# Mutations in an antibody Fv modelled against an HPr domain-containing protein

The target was an HPr domain-containing protein from Eubacteriales.

Target sequence: MQSFKFIVKDPVGFHARPVSKLVQEALAFQSNITLKFFDTSVNLKSIFSVLALAVPTNSQIEIIVDGIDEASAIDHLKKILESL

Starting Fv, with the heavy chain (HC) and light chain (LC) each numbered sequentially: VH: EVKLHQSGAELVNPGASVKISCKAPGYNFTGQFAEWVKQRPGHGLEWIGEIFEVLGLTNYNEKFKDKATFTADTSSNTAYMQLSSLTSDDSAVYYCAKLFFRYWGQGTTVTVSS VL: DIELTQSPSSMYASLGERVTITCKASQDVSFLLNWFQQKPGKSPKTLIYHADKLLDGVPSRFSGSGSGQDYSLIISSLEFEDMGIYYCLQIHRYPDTFGGGTKLELK

All structures and binding effects described here came from computation rather than measurement.

## Round 1: LC I91D

The LC I91D variant was compared with its parent, the starting design, and its predicted binding was judged better. In CDR-L3, I91 had contacted target K21 only through a backbone hydrogen bond. D91 kept that bond and added a salt bridge to the same lysine, while LC H50 gained packing against target E25. Giving the lysine a charged partner probably accounted for the gain. The mutation was carried forward.

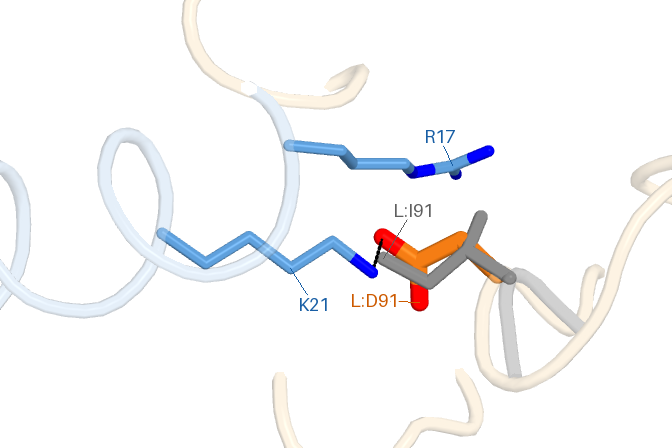
LC I91D near target R17 and K21, with the old side chain in gray, the new one in orange and target residues in blue. Each close-up shows one of several predicted models, with close polar atoms joined by dashes; a bond that most other predictions lack is treated as absent in the text.

## Round 2: LC H92P

In the LC H92P variant, predicted recognition of the target was poorer. H92, in CDR-L3, had formed a hydrogen bond to the backbone of target S83, whereas P92 made no stable contact. A salt bridge between LC D52 and target K79 also disappeared. Proline cannot donate a hydrogen bond and restricts the backbone, so it may have both removed a contact and distorted the loop. The parent was retained.

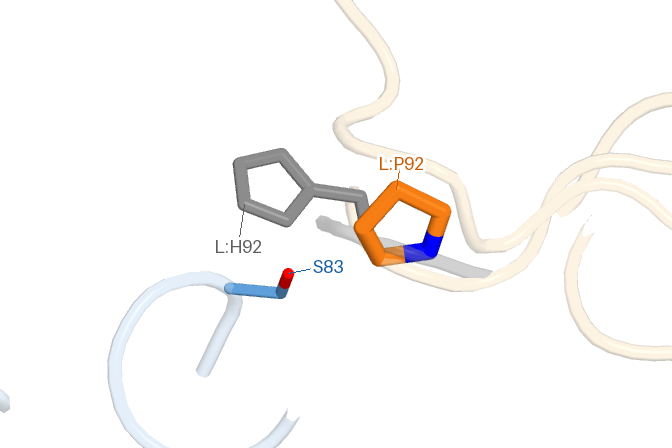
LC H92P beside target S83.

## Round 3: HC L57I

HC L57I improved predicted binding relative to the parent. This CDR-H2 position only grazed target A16, whether it held leucine or isoleucine, and elsewhere the backbone hydrogen bond from LC S30 to target S83 was lost. The contacts did not explain the improvement. The variant became the new parent.

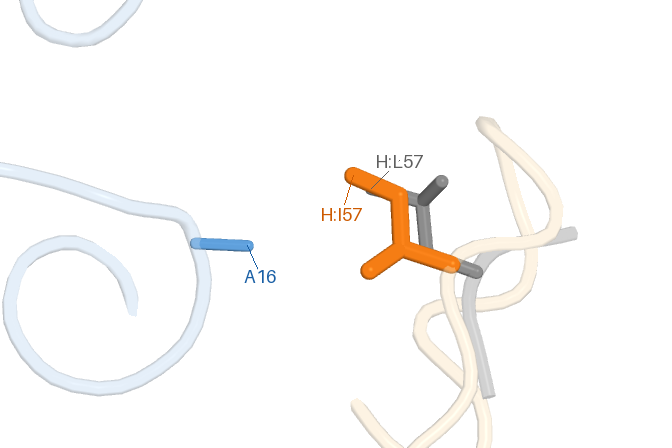
HC L57I beside target A16.

## Round 4: HC F52N

The modelled interface of HC F52N was about as good as the parent's. F52, in CDR-H2, had rested on a hydrophobic patch formed by target A16, I47 and L51. The smaller, polar N52 left this patch and only brushed target S20. However, HC L55 now packed against target I47 and L51, and HC E35 formed a salt bridge with target R17, which may have offset the loss. The mutation was not adopted.

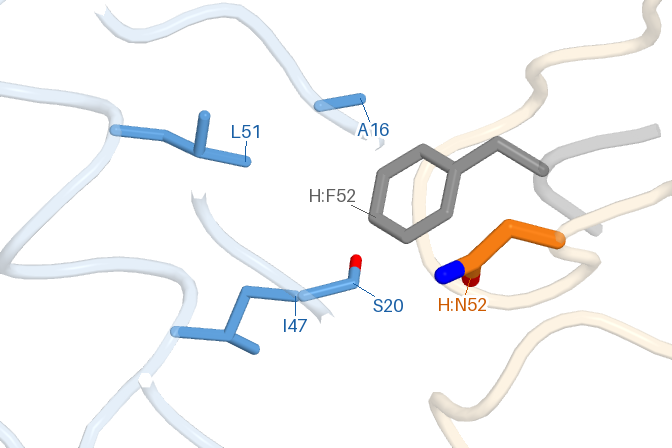
HC F52N with target A16, S20, I47 and L51.

## Round 5: HC F100D and LC R93Y

With HC F100D and LC R93Y, the binder was predicted to grip the target far more weakly. F100, in CDR-H3, had lain against target R17, S20 and K21, while R93, in CDR-L3, had made only marginal contact with target S83 and L84. The variant could not be placed on the target with confidence, so its contacts were unknown. Loss of the phenyl ring was a plausible cause, but this round could not separate the two mutations. Both were discarded.

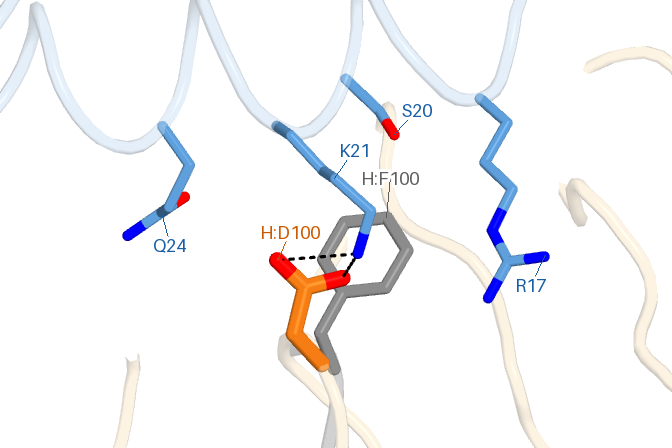
HC F100D with target R17, S20, K21 and Q24.

## Round 6: LC L32W

For LC L32W, the model indicated improved binding. L32, in CDR-L1, had packed against target S83 alone. W32 spread across target K21, I80, S83 and L84 and hydrogen-bonded to S83, including its backbone. The indole ring appeared to suit this surface because it combines a broad nonpolar face with a hydrogen-bond donor.

Nearby contacts shifted as well. LC S30 and H50 gained hydrogen bonds to target S83, and LC K53 packed against target H76. LC F31, H50 and D91 lost contacts with target K79, E25 and R17, respectively. The mutation was carried forward.

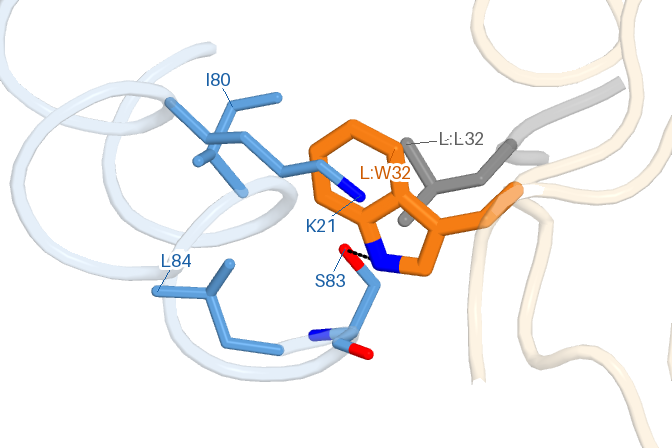
LC L32W with target K21, I80, S83 and L84.

## Round 7: HC R102G

When HC R102G was assessed against the parent, its predicted binding was judged far worse. R102, in CDR-H3, had packed against target Q24 and formed a salt bridge with target E25. Glycine kept neither contact, and the backbone hydrogen bond from HC L99 to target Q24 was also lost. A salt bridge gained between HC E35 and target R17 evidently did not compensate. The long, positive side chain seemed important, although glycine may also have loosened the loop. The parent was retained.

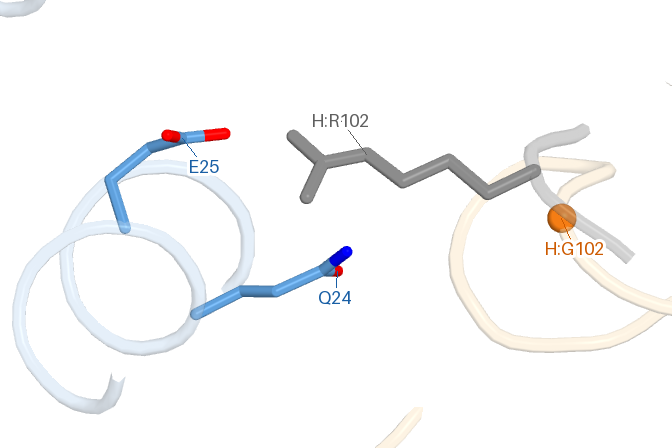
HC R102G beside target Q24 and E25.

## Round 8: HC F100N

In the HC F100N variant, modelled recognition of the target was much poorer. The packing of F100 against target R17, S20 and K21 gave way to faint contacts with target S20, K21 and Q24. HC L99 lost its backbone hydrogen bond to target Q24, and LC D91 lost its salt bridge with target K21.

Arginine and lysine have nonpolar stems that a phenyl ring can cover. Together with round 5, this result suggested that a small polar residue could not fill that role. The mutation was rejected.

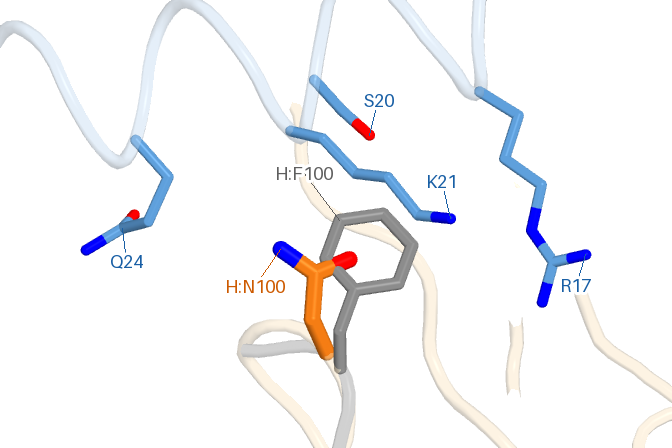
HC F100N with target R17, S20, K21 and Q24.

## Round 9: LC Y49F

LC Y49F did essentially nothing to predicted binding. This framework residue lay at the edge of target E25, making minimal contact as either tyrosine or phenylalanine. The hydroxyl group therefore appeared to contribute little. Y49 was kept.

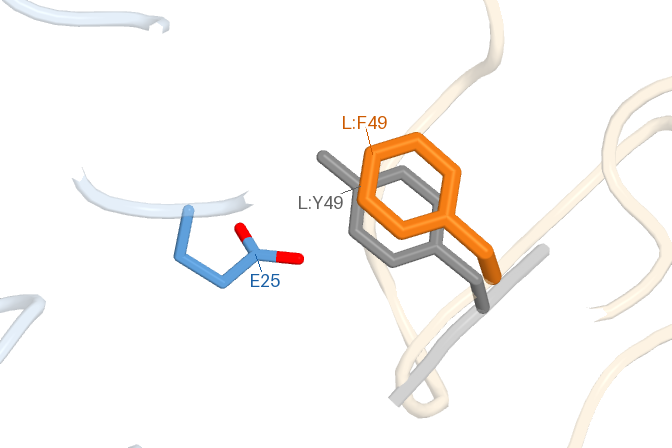
LC Y49F beside target E25.

## Round 10: HC E50Q

The modelled interface of HC E50Q was worse than the parent's. E50, in CDR-H2, had formed a salt bridge with target R17, which the similarly sized but neutral Q50 scarcely reached. HC F100 also stopped packing against that arginine, and HC L99 and LC K53 lost contacts with target Q24 and H76, respectively. New hydrogen bonds from HC Q32 to target Q24 and from the LC D91 backbone to target R17 did not make up the difference. The negative charge was probably what mattered, and E50 was retained.

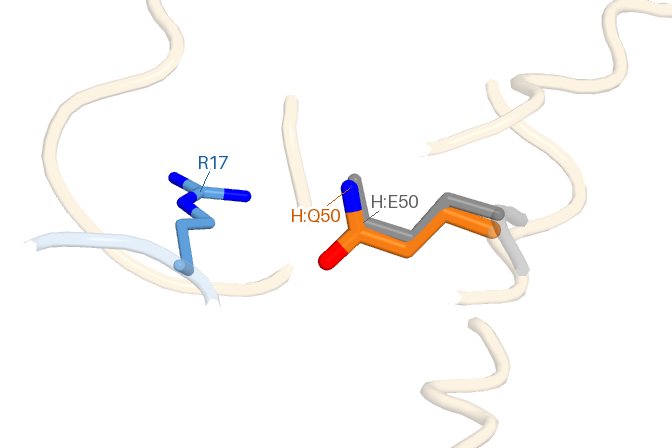
HC E50Q beside target R17.

## Round 11: LC F31I

With LC F31I, the binder was expected to hold the target better. In CDR-L1, F31 had only skimmed target S83, whereas the more compact I31 packed against it. HC E35 and the LC D91 backbone gained bonds to target R17, and LC H50 regained packing against target E25. Hydrogen bonds were lost from HC L99 to target Q24, and one each from LC S30 and W32 to target S83. A closer fit beside W32 may have helped, although so many shifts left the cause uncertain. The variant became the parent.

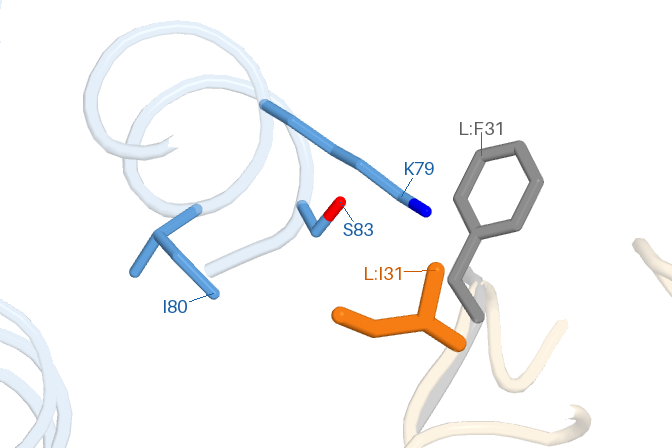
LC F31I with target K79, I80 and S83.

## Round 12: LC D96F

For LC D96F, the model indicated impaired binding. D96, in CDR-L3, had formed a salt bridge with target R17, and F96 replaced it with packing. LC D91 exchanged its backbone hydrogen bond to that arginine for a salt bridge. HC F100 gained packing against target Q24, while LC H50 lost contact with target E25. As at HC position 50, an acid seemed the better partner for target R17, even with another acid stepping in. The mutation was discarded.

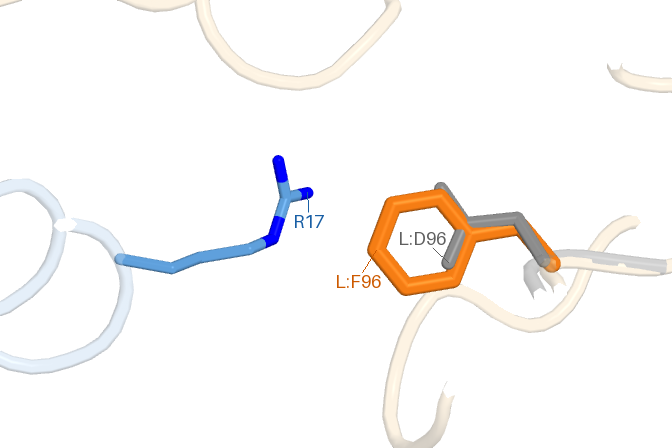
LC D96F beside target R17.

## Round 13: HC F52D and LC R93Y

The variant carrying HC F52D and LC R93Y was judged far worse than the parent in predicted binding. D52 gave up the phenylalanine's packing against target A16, I47 and L51 and only grazed target S20 and I47, although HC L55 gained packing against target L51. Y93 lost the arginine's slight contact with target L84.

Because asparagine had been tolerated at HC position 52, losing the ring seemed an insufficient explanation. A charge beside the hydrophobic patch may have been costly, but the pairing left this unresolved. Neither mutation was kept.

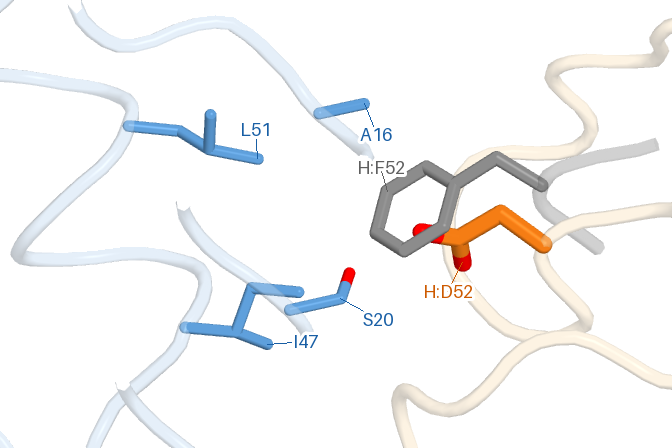
HC F52D with target A16, S20, I47 and L51.

## Round 14: LC Y94D

In the LC Y94D variant, predicted recognition of the target was poorer. Y94, in CDR-L3, had packed against target R17. D94 formed a salt bridge with it instead, while HC E35 lost its own. With HC E50 and LC D96 already paired with this arginine, another acid may have crowded like charges together while removing useful nonpolar cover. The parent was retained.

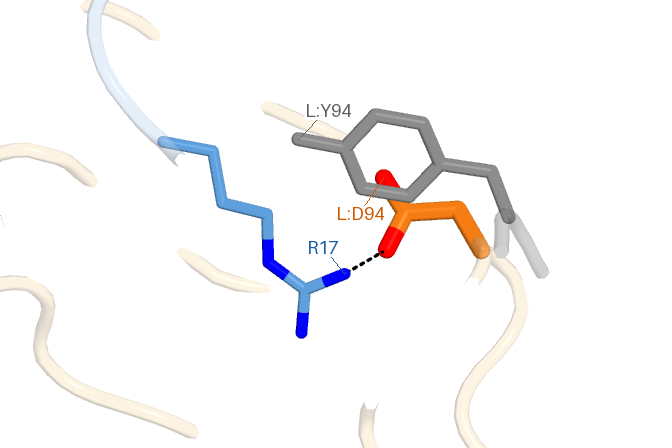
LC Y94D beside target R17.

## Round 15: HC F52L and LC Y94L

Together, HC F52L and LC Y94L improved predicted binding. L52 packed against target I47 but no longer against target A16 or L51, and L94 preserved the tyrosine's packing against target R17. HC I57 now packed against target A16 and HC Q32 against target Q24, while the salt bridge from HC E35 to target R17 was lost.

The leucines kept both sites nonpolar with less bulk, which may have let neighboring residues settle closer. Neither was tested alone, so the gain could not be assigned to one. Both were carried forward.

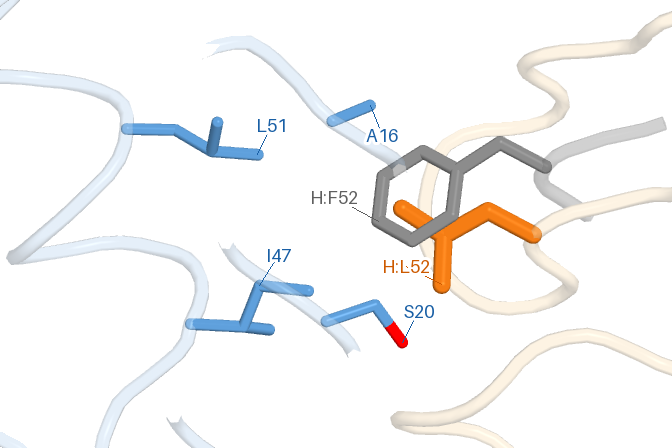
HC F52L with target A16, S20, I47 and L51.

## Round 16: LC R93Y

The modelled interface of LC R93Y was roughly equal to the parent's. R93 had made only a glancing contact with target L84, and Y93 made no lasting contact. This neutral result pointed to HC F100D and HC F52D as the likely causes of the large losses in rounds 5 and 13, although those rounds had different parents. The mutation was not adopted.

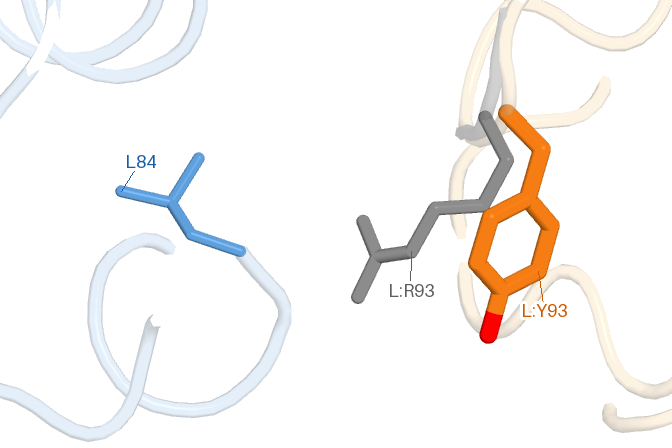
LC R93Y beside target L84.

## Final design and target preferences

The best design was the round 15 variant, carrying HC F52L and L57I and LC F31I, L32W, I91D and Y94L. It was predicted to bind far better than the starting Fv, and its interface was modelled with confidence.

Final sequence: VH: EVKLHQSGAELVNPGASVKISCKAPGYNFTGQFAEWVKQRPGHGLEWIGEILEVLGITNYNEKFKDKATFTADTSSNTAYMQLSSLTSDDSAVYYCAKLFFRYWGQGTTVTVSS VL: DIELTQSPSSMYASLGERVTITCKASQDVSIWLNWFQQKPGKSPKTLIYHADKLLDGVPSRFSGSGSGQDYSLIISSLEFEDMGIYYCLQDHRLPDTFGGGTKLELK

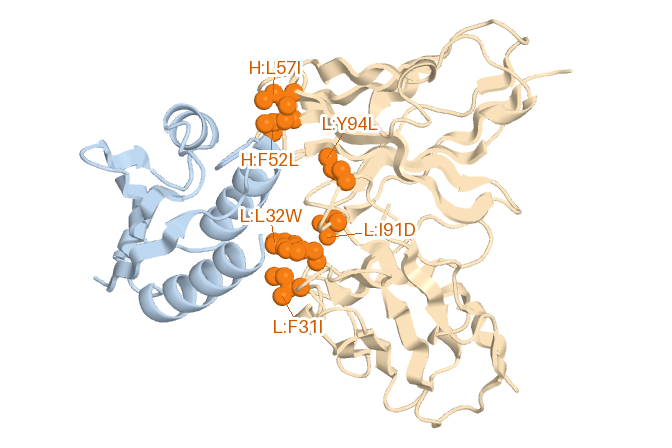
The final complex, with the target in pale blue, the binder in pale orange and side chains that differ from the start as orange spheres.

The predictions favored both charge pairing and nonpolar cover for the target helix bearing R17, K21 and E25. They favored acids at HC 50 and LC 96 for target R17, an acid at LC 91 for target K21, and arginine at HC 102 for target E25. The cover came from phenylalanine at HC 100, across target R17, S20 and K21, and from leucine or tyrosine at LC 94. HC F33 also packed against this helix but was never varied.

Around target I80, S83 and L84, the predictions favored tryptophan at LC 32 with isoleucine at LC 31. Near target A16, I47 and F48, the best design presented aliphatic CDR-H2 side chains at HC 52, 54, 55 and 57, although HC 52 also tolerated asparagine. LC 49 and LC 93 were peripheral and accepted the substitutions tried.

The predictions disfavored removing the charge at HC 50, HC 102 or LC 96, placing a small polar residue at HC 100, and introducing proline at LC 92. They also disfavored aspartate at LC 94, despite the salt bridge it formed, and probably aspartate at HC 52, beside the target's hydrophobic patch.